# Editing a minibinder against a Nitrospirota thermonuclease family protein

The starting design is a 76-residue minibinder that lays two helices across strands and loops of a thermonuclease family protein from Nitrospirota.

Target sequence: MNPKIVHTLLSLVLPLTLCFPWNSHAADFSGPVVSVLDGDTLEVLHNQRPERIRLSGIDCPEKRQAYGQKAKHAASDLAFGKEVTVQTYSHDKYKRTIGDVILPDGMNLNQELVKQGWCWWYRKYAPGDTVLEGLERDAREGRKGLWADPQPVPPWDYRRSRRTRNPMR

Starting binder: SRMTKRERAPVMKRVLPMMKKMLEQLEEKARKAGGNVSEDEKERISELRAKIDELEEEYRELRAKVAAGDDDDDDD

Modelled complex:
């Protein structure tokens, strides 16, 4: 029997009524952050391997874009080496887990990065997220982080301009 | 503010032993499997070892720079 299967069965039996932890609970996991690749991408140990996490609902400046290194450092300062909970929503075509990262003090990393002005609310993929909308608005009004720039470029526009100049990106 | 070399080194010092202990547990489980290690388990061992090696190299370089008094992340 696969040890993962035995571990899962023990979790499922505990409630006696086949209390299916709601779908998000079955996918949630905890582990230490062992890499921060950019502002919206990090790795968390899960099942003894580095699992790549894409932060849901936000978009951070690219590594070579203005504020990209600052967004990466902000994410690293908040999360690197900490035991986090990953609330899994989906997986993308690159095998990244799409989710929210919850710090040990209960802070939502996705939201904190927008609140501090390091990342954008990704309206295209999180339409109607009034929490992220409000956090971005407040950061923009307070000129926090990247919003101190009078002409900030969204990462999706930066990526489009790079594709036009260099189609292989 | 940005995590400096002095601040990052202690975090790595805590994280690396935990990962190495995890790797030891994986390797012991593989030995107890009597040589019938799944491809998934082989991949986990390989991926974890590669990440440990990456972090050990970074930590070694960081310690050398801190010991030499070179604690300025902006000049990396």

Helix 1 supplies nonpolar contacts: V11 and M12 rest on target F80, M18 on target P32, M19 on target V34, M22 on target L45 and Q48, and L26 on target Q48. Helix 2 is more polar. Its D40 and E47 form salt bridges with target R49, while K51 reaches target S35, E43 and P50.

All structures and outcomes here come from computation, and none has been measured. Each design is built on the current lead, initially the starting design.

## E43Y and K51V

Which way do E43Y and K51V shift affinity? Downward, the prediction says. Binder E43 only grazes target R49, but valine cannot reproduce K51's hydrogen bond to target S35 or its salt bridge with target E43. No reliable pose emerges, and either edit could be responsible.

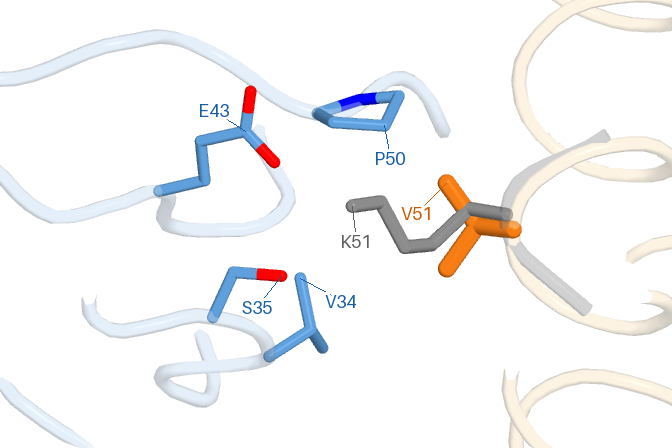
K51V beside target V34, S35, E43 and P50, with the old side chain gray, the new one orange and target residues blue. Dashes in these pictures mark polar contacts in a single prediction; the discussion ignores those that don't recur across predictions.

## M3S, M22T, K51L and E58K

Are M3S, M22T, K51L and E58K worth making? Probably not; binding is predicted to fall. Threonine offers less nonpolar surface than M22 to target L45 and Q48, and leucine lacks K51's charge. Either may matter, though the new contacts cannot be placed.

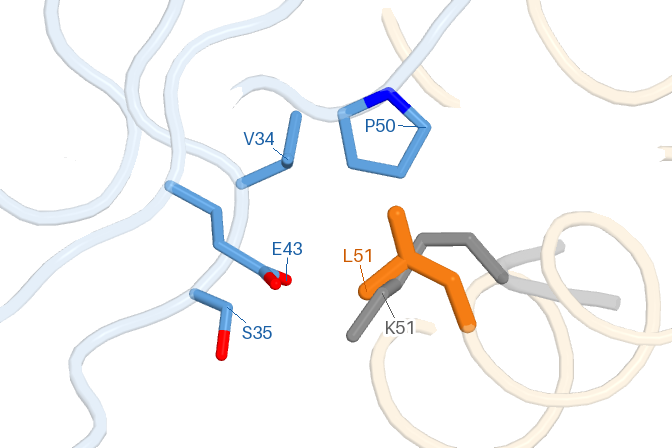
K51L with target V34, S35, E43 and P50.

## V15L, K29R, L48G and L55F

Would V15L, K29R, L48G and L55F be an upgrade? No, a predicted downgrade, with an uncertain pose. The original residues touch the target lightly at most, so contacts explain little. Glycine, being flexible, may destabilize helix 2.

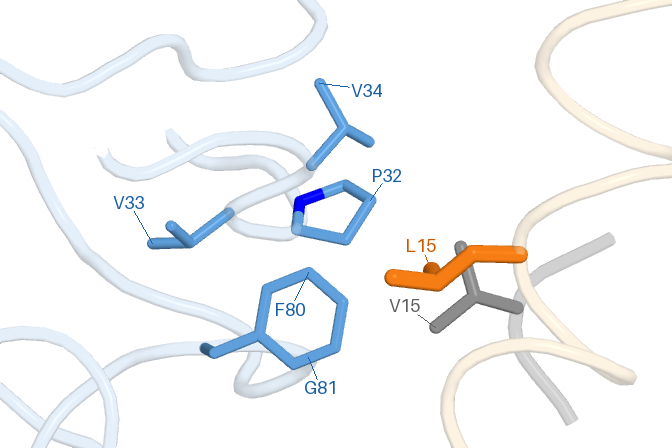
V15L near target P32, V34, F80 and G81.

## M3Q, L26P, E43R and E47K

How would you describe the impact of M3Q, L26P, E43R and E47K? Negative for predicted binding, with no settled placement. Two acidic binder residues near target R49 turn positive, including its salt-bridge partner E47, which suggests repulsion. Proline may also distort helix 1 where L26 meets target Q48.

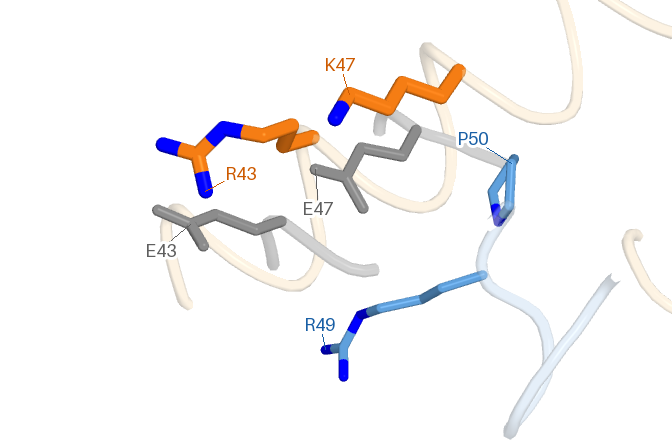
E47K and E43R beside target R49 and P50.

## R2Y, M22W, R44W and L55F

Do R2Y, M22W, R44W and L55F rate as positive, negative or null for affinity? Negative, as modelled. All four add aromatic rings. Tryptophan may crowd M22's site by target L45 and Q48, or disrupt R44's hydrogen bond to the target N47 backbone, but there is no dependable pose to check.

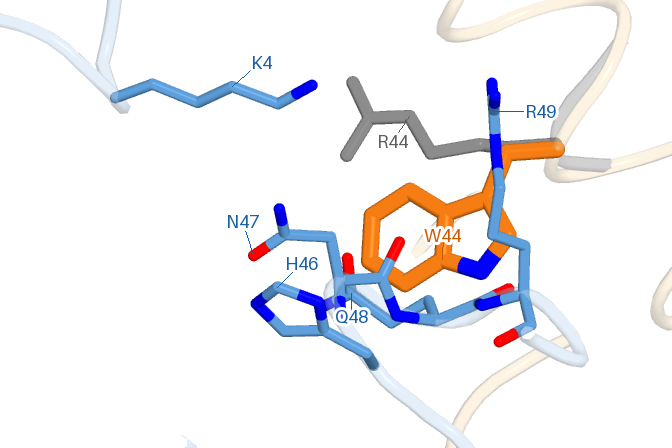
R44W near target N47, Q48 and R49.

## R2M and R8K

Where do R2M and R8K move affinity? In neither direction; it is expected to stay about level. Binder M2 gains a backbone hydrogen bond to target D77, while K8 still brushes target S76 but no longer target F80. These small changes are not carried forward.

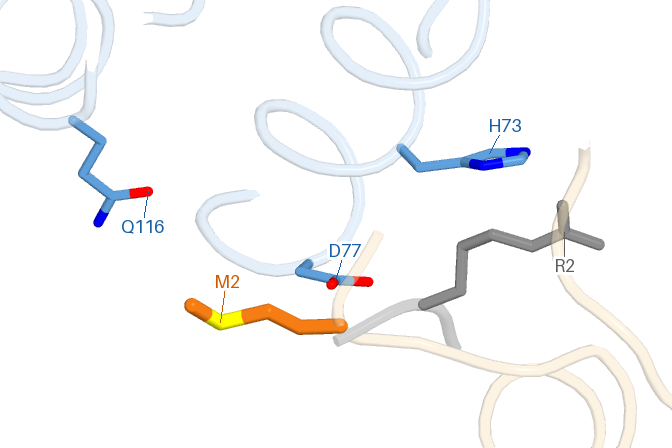
R2M with target H73, D77 and Q116.

## V15H and R44Q

Is it worth trying V15H and R44Q? Not for binding; little change is expected. The pose differs, however: H15 lies against target A126 and P127, and Q44 loses arginine's contacts with target N47 and R49. Similar outcomes can thus hide different interfaces. The current lead stays.

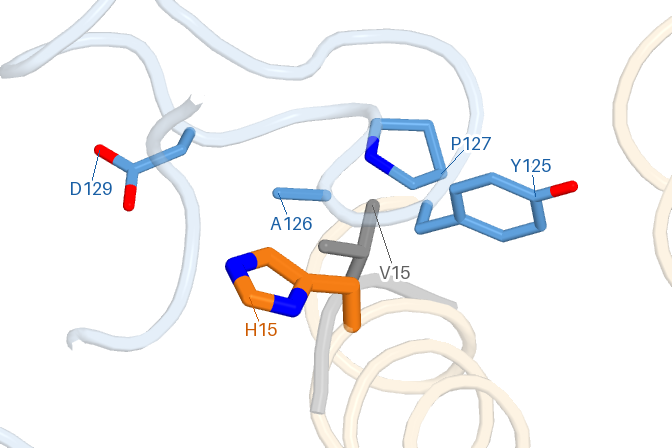
V15H with target Y125, A126, P127 and D129.

## K51L

Suppose K51L goes in alone: is that an upgrade? No, the prediction is a downgrade, and the pose becomes unreliable. Leucine cannot make lysine's polar links to target S35 and E43, so the starting design appears to depend on them.

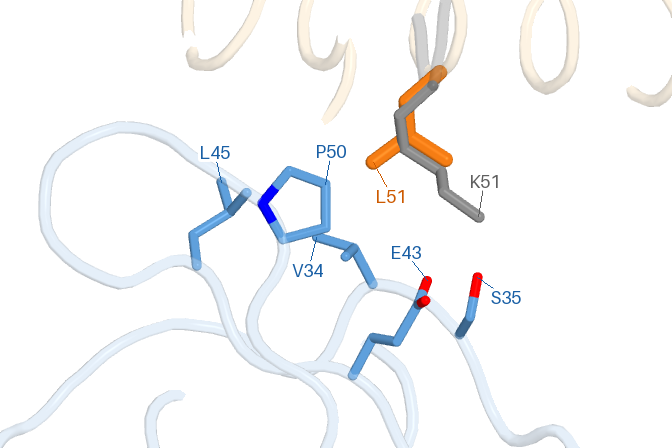
K51L among target V34, S35, E43, L45 and P50.

## R44W and K51M

What impact do R44W and K51M have on binding? A negative one is predicted, with no clear placement. Methionine has roughly lysine's length without its charge, so reach alone may not suffice here, although tryptophan beside target N47 and R49 could also be the cause.

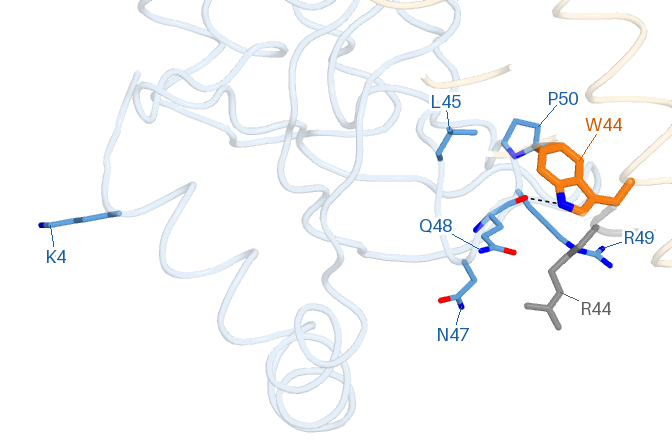
R44W beside target L45, N47, Q48, R49 and P50.

## V11I and M19V

How would you rate V11I and M19V for affinity? Strongly positive in the prediction, and this design becomes the current lead. I11 keeps the contact with target F80 and V19 the one with target V34, while the unedited V15 now settles against both. The branched side chains may seat helix 1 more snugly, though neither edit can be credited alone.

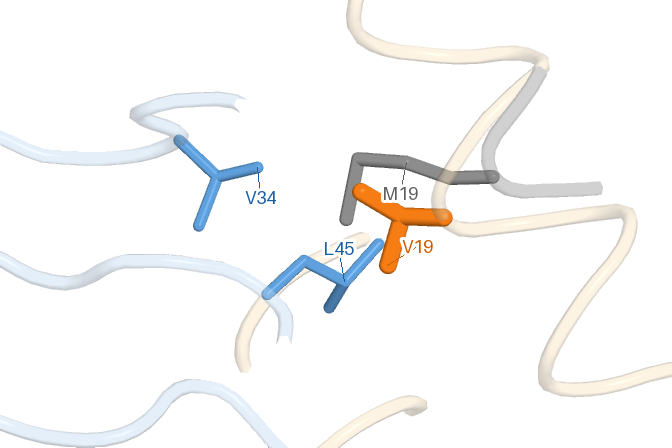
M19V with target V34 and L45.

## R2N, M3F, M12F and D74S

In which direction do R2N, M3F, M12F and D74S push affinity? Steeply downward, as computed, leaving the pose unresolved. In the current lead, R2 forms a salt bridge with target D77, and M3 adds packing and a backbone hydrogen bond there. Asparagine gives up that charge pair, and rigid phenylalanines may fit poorly against target D77 and F80.

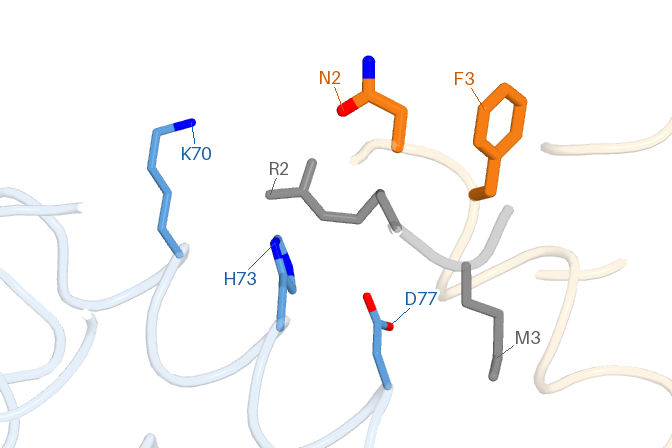
R2N and M3F near target K70, H73 and D77.

## M3F, R44K, K51E and D74A

Would M3F, R44K, K51E and D74A pay off? Probably not; a large loss of binding is predicted. K51E turns a salt bridge with target E43 into a meeting of like charges. That is a plausible cause, but four edits and no trustworthy pose leave it open.

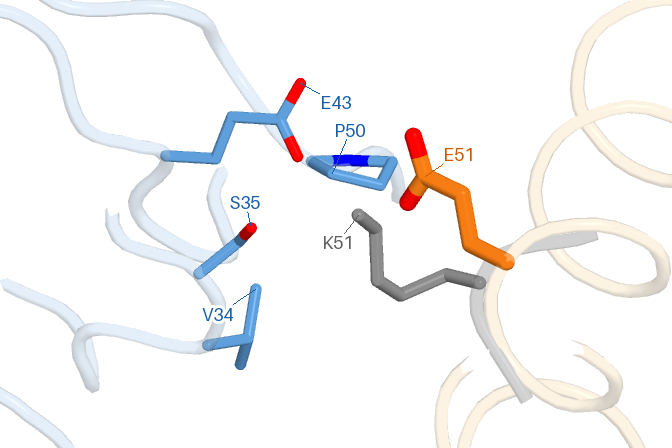
K51E with target V34, S35, E43 and P50.

## R8A, D40V, E43L and D74E

Does swapping in R8A, D40V, E43L and D74E upgrade binding? No, it is a major predicted downgrade, without a firm pose. Alanine cannot keep R8's hydrogen bond to target S76 and offers little to target F80. Binder D40 and E43 also lose their charges, probably leaving target R49 less well paired.

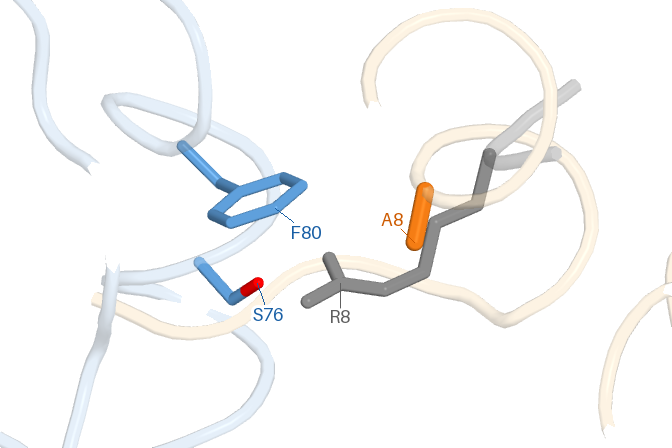
R8A beside target S76 and F80.

## M22V

How does M22V affect binding? Positively, by prediction, and it joins the current lead. V22 still meets target L45 and Q48, although binder R44 loses a hydrogen bond to target Q48. A compact nonpolar side chain may make the same contacts with less flexibility to surrender.

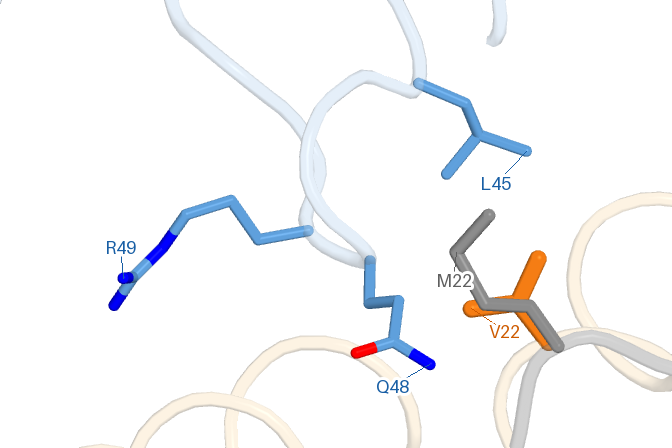
M22V with target L45, Q48 and R49.

## M3L, K51L, D53A and R63M

Are M3L, K51L, D53A and R63M positive, negative or null for affinity? Positive, as modelled, and all four enter the current lead. L3 preserves the contacts with target D77, and binder positions 53 and 63 have no lasting contact before or after. L51 gives up the polar links to target S35 and E43 and lies against target V34 and P50.

K51L alone lowers predicted binding in the starting design. The reshaped helix 1 may now let leucine extend the nonpolar patch around target V34, or the accompanying edits may supply the gain.

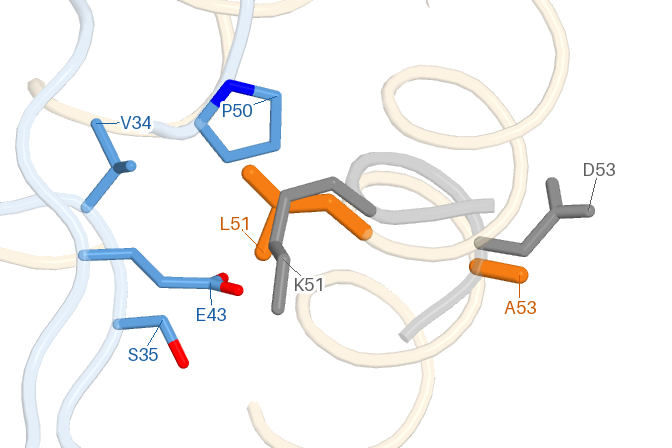
K51L and D53A with target V34, S35, E43 and P50.

## L48E

Which way does L48E send affinity? Sharply downward in the prediction, and the binder finds no definite position. L48 rests on the ring of target P50 in the current lead. Glutamate likely pays a steep price for shedding water at that nonpolar contact.

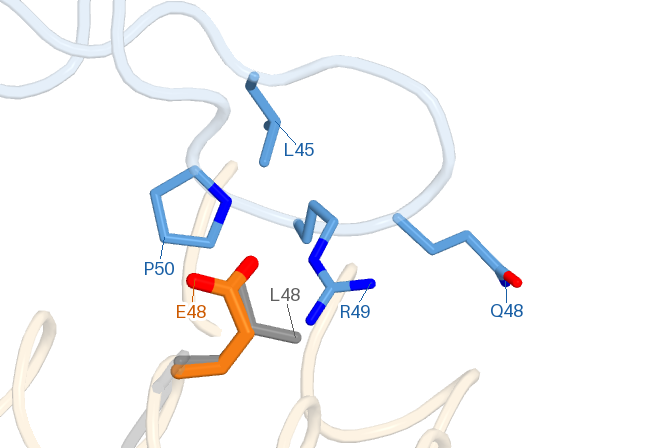
L48E near target L45, Q48, R49 and P50.

## R14E, V15L, Q25M and L48R

Are R14E, V15L, Q25M and L48R worthwhile? Probably not; predicted binding falls heavily and the pose is uncertain. Binder position 48 again takes a charge, now positive, consistent with a need for nonpolar contact at target P50. Leucine may also overfill V15's place against target V34 and F80.

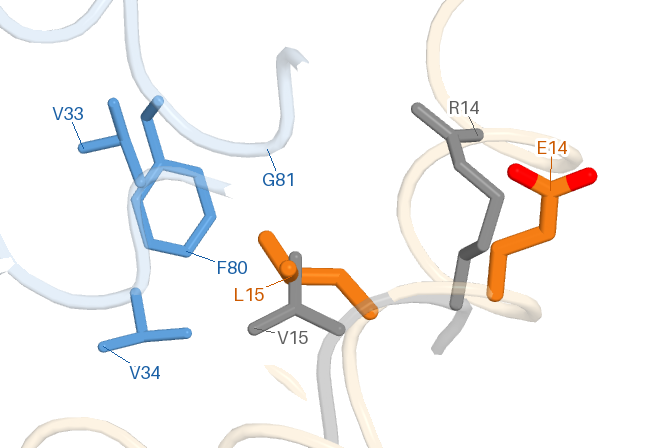
V15L and R14E near target V33, V34, F80 and G81.

## I11V, K13R, V19M and L51K

Would I11V, K13R, V19M and L51K make an upgrade? No, a large downgrade is predicted. Three edits restore starting residues, and the binder shifts: M19 moves from target V34 to target P32 and G81, and K51 lands on target F80. V11 has no stable contact, while L3, M12 and V15 lose links to target D77, F80 and V34, respectively. The replaced nonpolar residues probably help hold the helices in place.

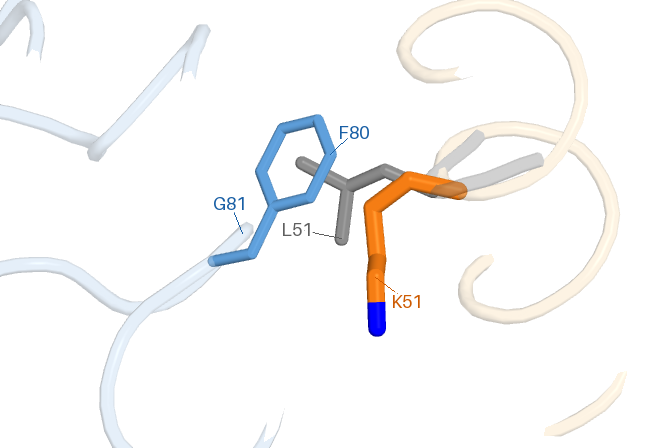
L51K with target F80 and G81.

## What this target wants from a binder

The best design overall carries M3L, V11I, M19V, M22V, K51L, D53A and R63M. Its interface is confidently modelled, and it is predicted to bind far better than the starting design.

Final binder: SRLTKRERAPIMKRVLPMVKKVLEQLEEKARKAGGNVSEDEKERISELRALIAELEEEYRELMAKVAAGDDDDDDD

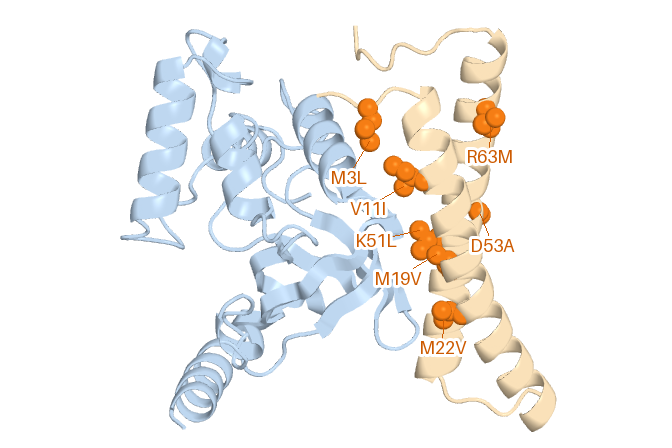
The final complex, with the target pale blue, the binder pale orange and side chains that differ from the start as orange spheres.

The predictions favor a nonpolar face on helix 1, with I11 and M12 on target F80 and compact valines at 15, 19 and 22 across target F80, V34 and L45. Binder M18 and L26 extend that face to target P32 and Q48. On helix 2, they favor leucine at 48 against target P50. Binder position 51 depends on context: lysine suits the starting design, while leucine fits alongside the later edits.

Around this patch, the favored design keeps acidic D40, E43 and E47 paired with target R49, and R2 and L3 against target D77. The clearest thing to avoid is a charge at binder position 48. More tentatively, since these edits come in groups, the predictions discourage removing the acids near target R49, adding bulky aromatics at the interface, and putting glycine or proline within the helices.